The target is a DNA-binding transcriptional regulator of the HxlR family, from Streptomycetaceae. The site combines a short loop and its neighbouring helices with an adjacent surface of beta strands.

Target sequence: MEEEELCPCRPLLDRLGDRWSALTLSLLGEGPAYFGELERRMSPVSRKVLTQTLRGLERDGLVLRTVEQSPVVRVSYALSELGASLTGPLLAIRRWTDRHQPSVDAARSAYDAARPSPGVTALRERAAAGRATSVA

The binder is a nanobody, whose three variable loops, CDR1 to CDR3, sit on a conserved framework.

Starting sequence: QVQLQESGGGLVQPGGSLRLSCAASGSISDLYSMGWYRQAPGKQREQVATINKNGIIHYADSVKGRFTISRDNAKNTVYLQMNSLKPEDTAVYYCNAWYYLDERVLETSWGQGTQVTVSS

Here is the predicted structure of the unmutated complex.
């Protein structure tokens, strides 16, 4: 009998929700890259944030770090096979977001407009007074 | 062990064209990416163009619009069509392949390189 656990996927889902992690996985889905190439393509990411992002992805087993032995040592990053398997799901989420973001934005705006301010003179009298100020 | 053999380099005038070929002589069972890199004298090797197993292509900004990468899976061959060549494109061009040995082990293979020289 397997013991039921809280979602063990939460740390990975948090990683995938990080914009720099998602972008890094997307770019490496196109092929391997040197650190400087990633930095240029992910501008304005800082070197510190990019380093932390790559370390986290490496720790999760999604990215492999390879050291190139030429006259100057250079570090390349590539997707592991596990990381490569995530590119499809990430693309699917991105396509959904691109298609539906206007609907999500509209729903958020409607929700925000319907919520009364907890202040003393509520905006719900805007139509009657014509002088109500919207709370942003 | 995957071995890569480049061909098609040479001397060409500015504005000219060359087509590089890279044939793989081993089995590539779990391909990640194939592509072309170049190295000018005294400079670091730089990426020129890559194509992954799903056919997604990336070009360096310096060659975008002038170079075209393609792959013929039946021949295990990758091509680089180089048009509108400039003296700045002068370099040794290397074919490269990255492939998985298992889920956590990635291997890379390099060709020996082919010289491209663009001079007036």
């Amino acid at each position: 009998m397997e013991e039921e656990e809280l979602c063990p996927c939460r740390p990975l889902l948090d990683r995938l929700g990080d914009r720099w992690s998602a972008l890094t996985l997307s770019l490496l889905g196109e092929g391997p890259a040197y650190f400087g190439e990633l930095e240029r393509r992910m501008s304005p990411v800082s070197r510190k944030v990019l380093t932390q992002t790559l370390r986290g992805l490496e720790r999760d087993g999604l990215v492999l770090r390879t050291v190139e032995q030429s006259p100057v040592v250079r570090v390349s990053y590539a997707l592991s096979e596990l990381g490569a398997s995530l590119t499809g799901p990430l693309l699917a989420i991105r396509r959904w977001t691109d298609r539906h973001q206007p609907s999500v934005d509209a729903a958020r705006s409607a929700y925000d407009a319907a919520r009364p301010s907890p202040g003393v003179t509520a905006l719900r009298e805007r139509a009657a007074a014509g002088r109500a100020t919207s709370v942003a | 062990q995957v071995q890569l053999q480049e061909s098609g380099g040479g001397l060409v005038q500015p504005g000219g064209s060359l087509r590089l070929s890279c044939a793989a002589s081993g089995s590539i069972s779990d391909l990640y990416s194939m592509g072309w890199y170049r190295q000018a004298p005294g400079k670091q090797r730089e990426q020129v163009a890559t194509i992954n197993k799903n056919g997604i292509i990336h070009y360096a900004d310096s060659v975008k619009g002038r170079f075209t990468i393609s792959r013929d899976n039946a021949k295990n061959t990758v091509y680089l069509q180089m048009n509108s060549l400039k003296p700045e494109d002068t370099a040794v061009y290397y074919c490269n392949a990255w492939y998985y040995l298992d889920e956590r082990v990635l291997e890379t293979s390099w060709g020996q390189g082919t010289q491209v020289t663009v001079s007036s």

Every structure and outcome here is computed, and none is measured. Each step applies changes to the parent sequence, meaning the best design so far. Numbering runs sequentially along each chain, without an antibody scheme, and residues belong to the binder unless marked as the target's.

## Step 1: Y32S and Y100P

What happens when tyrosines in CDR1 and CDR3 become serine and proline?

Result: The variant is a poorer predicted binder and is dropped. In the parent sequence, Y32 rests against target P32 and A78 and hydrogen-bonds to the backbone of target L28 and L79. Y100 bonds to the backbone of target L79 and S80. The variant cannot be placed reliably, and either change could be responsible.

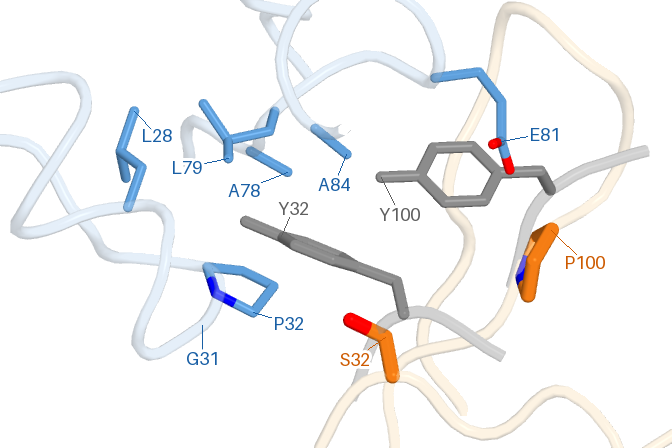
Y32S and Y100P near target P32, L79 and E81, with old side chains gray, new ones orange and target residues blue. Each close-up shows one of several predicted models, with close polar atoms joined by dashes; only those that persist from model to model count as bonds in the text.

## Step 2: N52D and D102G

What if CDR2 gains an acid while CDR3 loses one?

Result: This gives a far poorer predicted binder, so the parent sequence stays. N52 hydrogen-bonds to the backbone of target G29, while D102 only grazes target E81. The variant's placement is uncertain. Aspartate lacks asparagine's hydrogen-bond donor and may repel target E30, though glycine could also loosen CDR3.

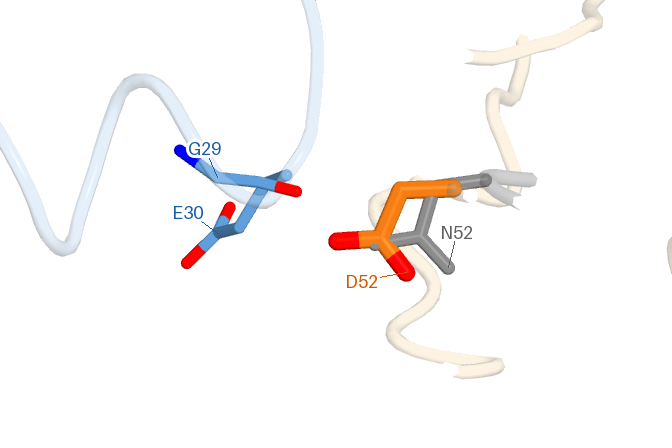
N52D beside target G29 and E30.

## Step 3: D30S and T108V

How do serine in CDR1 and valine in CDR3 fare?

Result: Together they make a better predicted binder, and both are carried forward. D30 holds a negative charge near target E81, whereas S30 hydrogen-bonds to it, plausibly turning repulsion into attraction. V108 lightly brushes target E68, where threonine has no lasting contact, and I56 now meets target E30. Neither change can be credited alone.

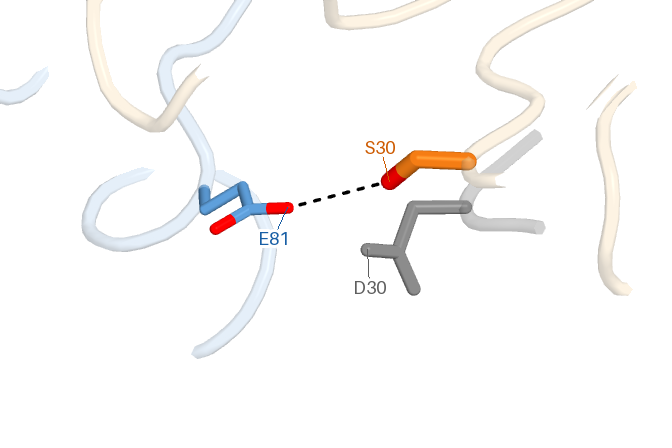
D30S beside target E81.

## Step 4: Y32R and L106K

What do positive charges in CDR1 and CDR3 do?

Result: The design is a much poorer predicted binder and is discarded. Y32 lies against target G31, P32, A78 and L79, and L106 against target L64. No dependable arrangement emerges for the variant, but these largely nonpolar surfaces probably offer little to compensate for stripping water from charged groups.

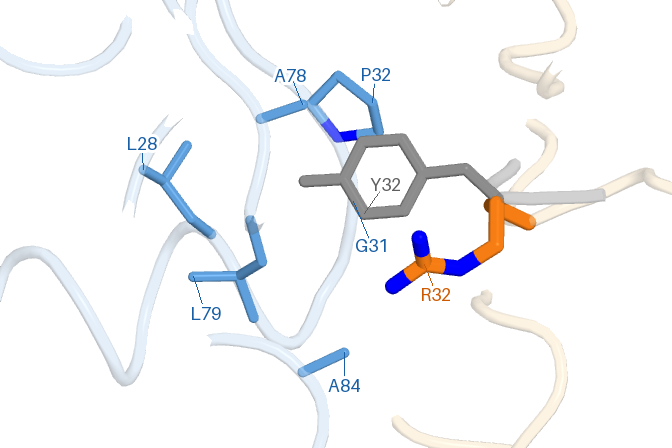
Y32R among target L28, P32, A78 and L79.

## Step 5: N52S, I56M and Y100L

What follows from two changes in CDR2 and a leucine in CDR3?

Result: A better predicted binder emerges and becomes the parent sequence. S52 gives up the bond to target G29, and M56 takes over isoleucine's contact with target E30. L100 only skims target L64, abandoning tyrosine's contacts with target L79 to E81.

The nanobody also shifts. S33 meets target P32, framework Y37 hydrogen-bonds to target E37, and W98 leaves target T66 and gains target Y34, while Y32 releases target L28 and G31. The benefit may come from this new seating more than from any one new side chain.

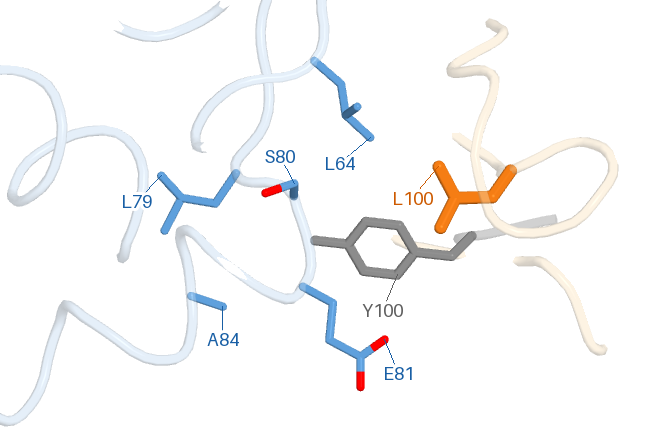
Y100L with target L64, L79, S80 and E81.

## Step 6: H58Y and L100P

How does the design respond to tyrosine in CDR2 and proline in CDR3?

Result: It becomes a far poorer predicted binder, and neither change is kept. H58 hydrogen-bonds to target E30 and leans on target R41, while L100 has little contact to lose. The variant has no trustworthy placement. Proline may distort CDR3, or the larger ring may fit less well at position 58.

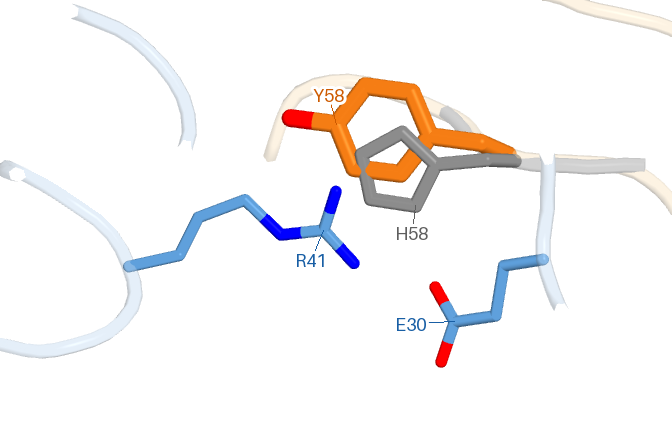
H58Y near target E30 and R41, with the variant overlaid on the earlier pose.

## Step 7: S33M, T50P and L106D

What comes of changing all three loops at once?

Result: The parent sequence stays, as this is a much poorer predicted binder. S33 touches target P32 and T50 grazes target E30. L106 by now nestles among target L64, T66, Y77 and A78, with a backbone hydrogen bond to target T66. The variant's position is unresolved. Aspartate probably suits that strand patch badly, but proline could also disturb the nanobody's fold.

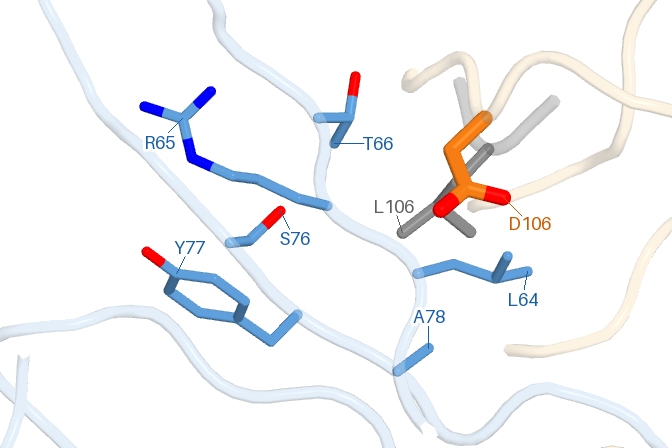
L106D near target L64, T66, Y77 and A78, with the variant overlaid on the earlier pose.

## Step 8: N96Q, L100R and L106A

What if CDR3 trades two leucines for arginine and alanine, and lengthens an amide?

Result: These changes yield a far poorer predicted binder and are dropped. N96 and L100 only brush target Y34 and L64 respectively, so shrinking the well-packed L106 is a natural suspect. Without a reliable model of the variant complex, that remains an inference.

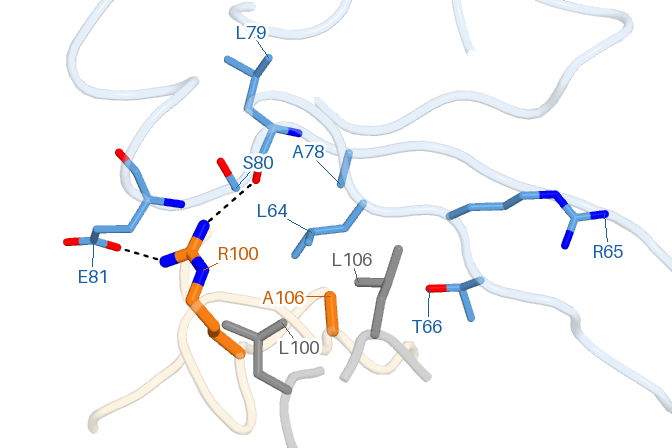
L106A and L100R with target L64, T66, A78 and E81.

## Step 9: Y32V and L106Y

What happens when CDR1 loses a tyrosine and CDR3 gains one?

Result: The variant is a far poorer predicted binder and is set aside. V32 keeps target P32 but loses target A78 and L79. Y106 retains leucine's contacts, reaches target R65 and adds hydrogen bonds to target S76 and Y77. Meanwhile W98 loses its bond and packing with target S76, suggesting that the new tyrosine competes with it. Extra contacts at one position need not improve the whole interface.

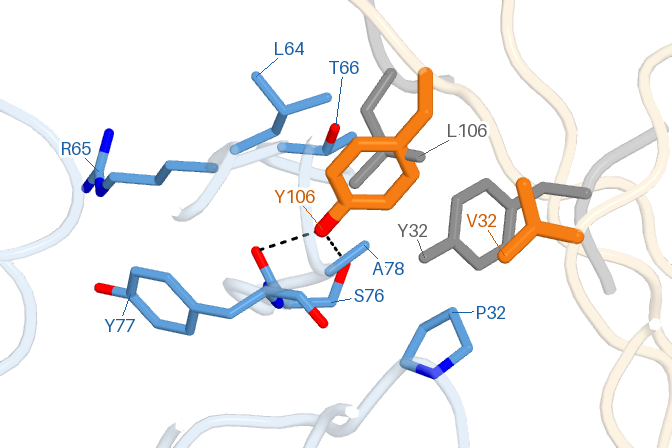
L106Y and Y32V with target P32, T66, S76 and Y77.

## Step 10: S33H, L106F and E107T

How do new rings in CDR1 and CDR3 fare alongside the removal of an acid?

Result: They make a much poorer predicted binder, leaving the parent sequence in place. H33 adds target G31 to serine's contact with target P32, F106 adds target R65, and position 107 still grazes target T66. Y32 loses target A78 and L79. The rings may disturb the seating, but the contacts do not clearly explain so large a drop.

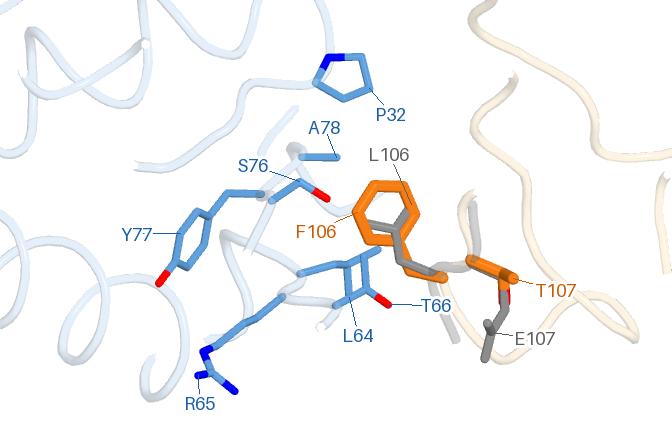
L106F and E107T with target L64, R65, T66 and A78.

## Step 11: W98M and V108N

What do methionine and asparagine bring to CDR3?

Result: The outcome is a far poorer predicted binder, which is not kept. W98 spans target P32, Y34 and S76 and hydrogen-bonds to the last, while V108 rests on target E68. The variant docks differently, with M98 on target S80 and A84 and N108 skimming target E81, A84 and S85. Tryptophan's broad ring probably helps fix the nanobody's orientation.

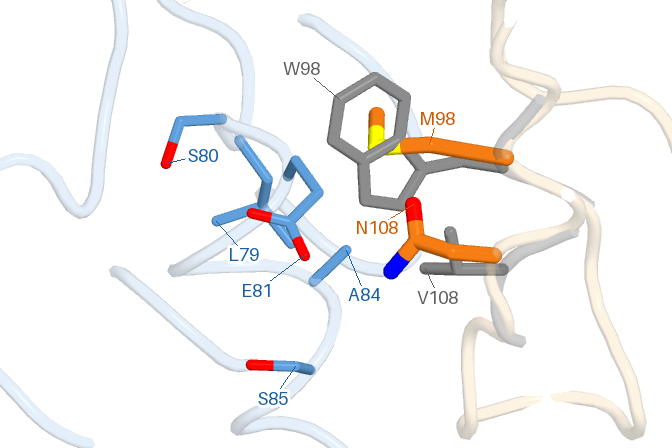
W98M and V108N near target S80, E81 and A84, with the old binder overlaid on the new pose.

## Step 12: H58Y and W98F

What happens when rings in CDR2 and CDR3 are exchanged for other rings?

Result: This is a poorer predicted binder, so the parent sequence stands. Y58 still lies against target R41, and F98 against target P32, Y34 and S76. However, the hydrogen bonds to target E30 and S76 disappear, and Y32 no longer packs against target L79. Phenylalanine lacks tryptophan's ring NH, which may account for part of the cost.

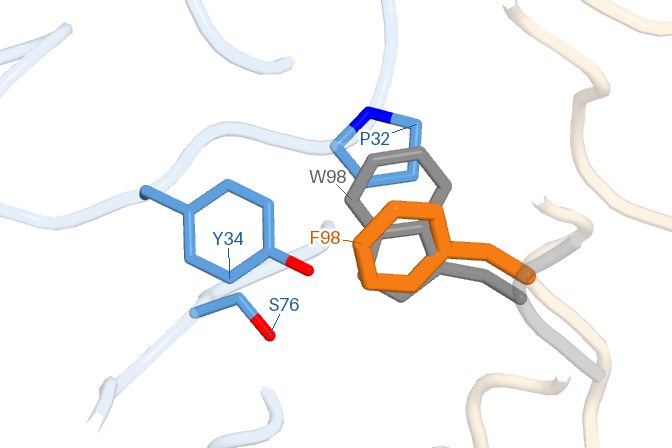
W98F among target P32, Y34 and S76.

## Step 13: L101V and R104N

Does shortening two side chains in the middle of CDR3 matter?

Result: The variant is about as good a predicted binder as the parent sequence, which is retained. Neither residue at position 101 makes lasting contact, and both at 104 merely brush target L64. L106 loses target Y77 with little apparent effect. Both changed positions seem peripheral.

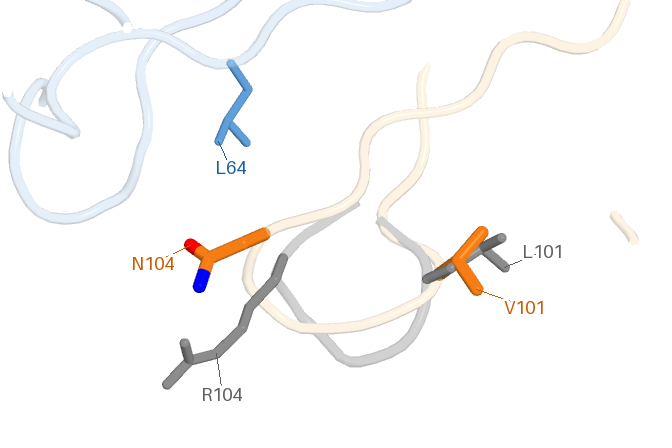
R104N and L101V with target L64.

## Step 14: Y32L and E107Q

What follows from leucine in CDR1 and a neutral amide in CDR3?

Result: The pair gives a better predicted binder and is carried forward. L32 keeps target P32 but gives up target A78 and L79, and Q107 loses glutamate's faint contact with target T66. W98 gains target A33, while H58 loses its bond to target E30.

Leucine may let W98 settle against the loop, or removing a negative charge may help near an acid-rich site. Position 32 loses the same contacts in steps 9 and 10, so that loss alone is unlikely to explain those results. This casts more suspicion on their rings at position 106.

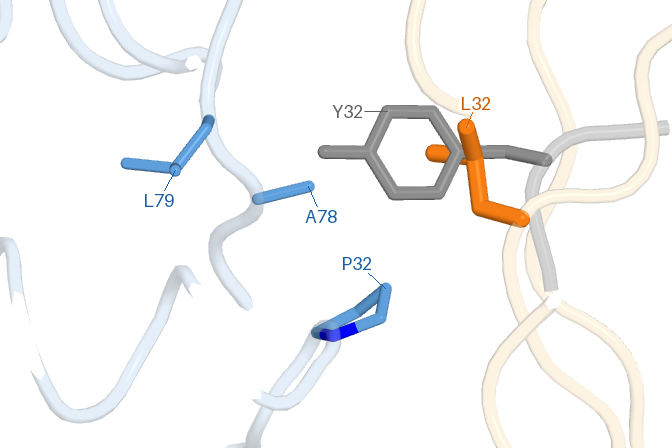
Y32L with target P32, A78 and L79.

## Step 15: I28L, M56I and L100P

What if position 56 returns to isoleucine, with leucine in CDR1 and proline in CDR3?

Result: A poorer predicted binder results, and the changes are dropped. Position 28 has no stable contact either way, I56 still meets target E30, and P100 loses a light touch on target L64. Elsewhere, W98 loses target A33, and framework R45 parts from the like-charged target R74. Every variant with P100 fares worse, which suggests backbone strain, though proline is never tested alone.

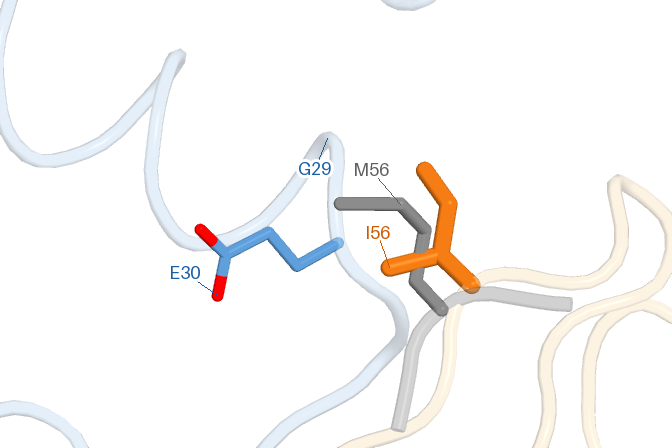
M56I beside target G29 and E30.

## Step 16: M56Y, N96I and V108A

How does a ring in CDR2 combine with isoleucine and alanine in CDR3?

Result: As a predicted binder it is essentially unchanged, and the parent sequence stays. Y56 and A108 maintain the contacts with target E30 and E68, and I96 presses on target Y34, which asparagine only grazes. H58 regains its bond to target E30, while W98 loses target A33. Gains and losses may cancel.

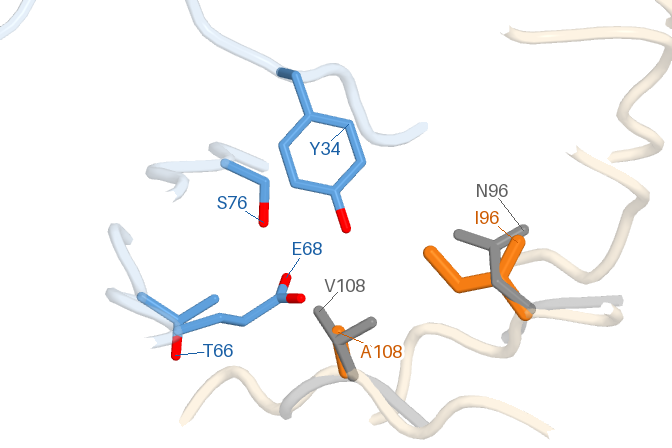
V108A and N96I with target Y34, T66, E68 and S76.

## The overall best design

The design from step 14 carries D30S, Y32L, N52S, I56M, Y100L, E107Q and T108V. It is a far better predicted binder than the start, with moderate confidence in its modelled interface.

Final sequence: QVQLQESGGGLVQPGGSLRLSCAASGSISSLLSMGWYRQAPGKQREQVATISKNGMIHYADSVKGRFTISRDNAKNTVYLQMNSLKPEDTAVYYCNAWYLLDERVLQVSWGQGTQVTVSS

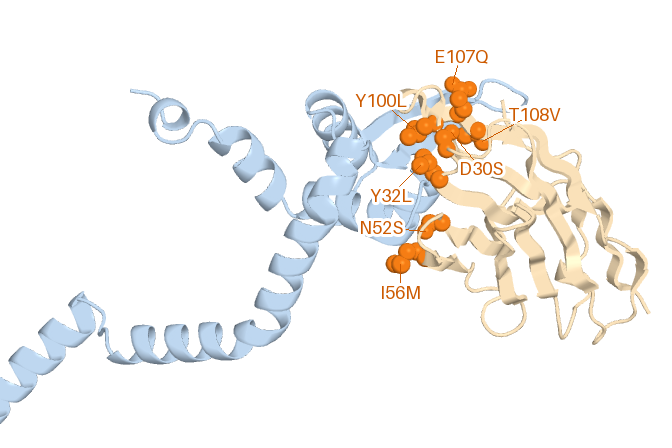
The whole final complex, with the target pale blue, the binder pale orange and side chains that differ from the start as orange spheres.

## What this target wants

The predictions favor two CDR3 anchors, although no change is tested in isolation. Tryptophan at 98 covers target P32 to Y34 and hydrogen-bonds to target S76. Leucine at 106 fits the strand patch around target L64, T66 and A78.

Around them, the favored design sets leucine at 32 and serine at 33 against target P32, methionine at 56 against target E30 (tyrosine also seems tolerated), and histidine at 58 against target R41. A small nonpolar residue at 108 meets target E68, and neutral residues at 30 and 107 accompany gains. The framework contributes too: Y37 and W110 both touch target Y34 and hydrogen-bond to target E37 and E68 respectively.

The predictions argue against replacing W98, against charged, tiny or aromatic residues at 106, and, more tentatively, against aspartate at 52, tyrosine at 58 and proline at 50 or 100.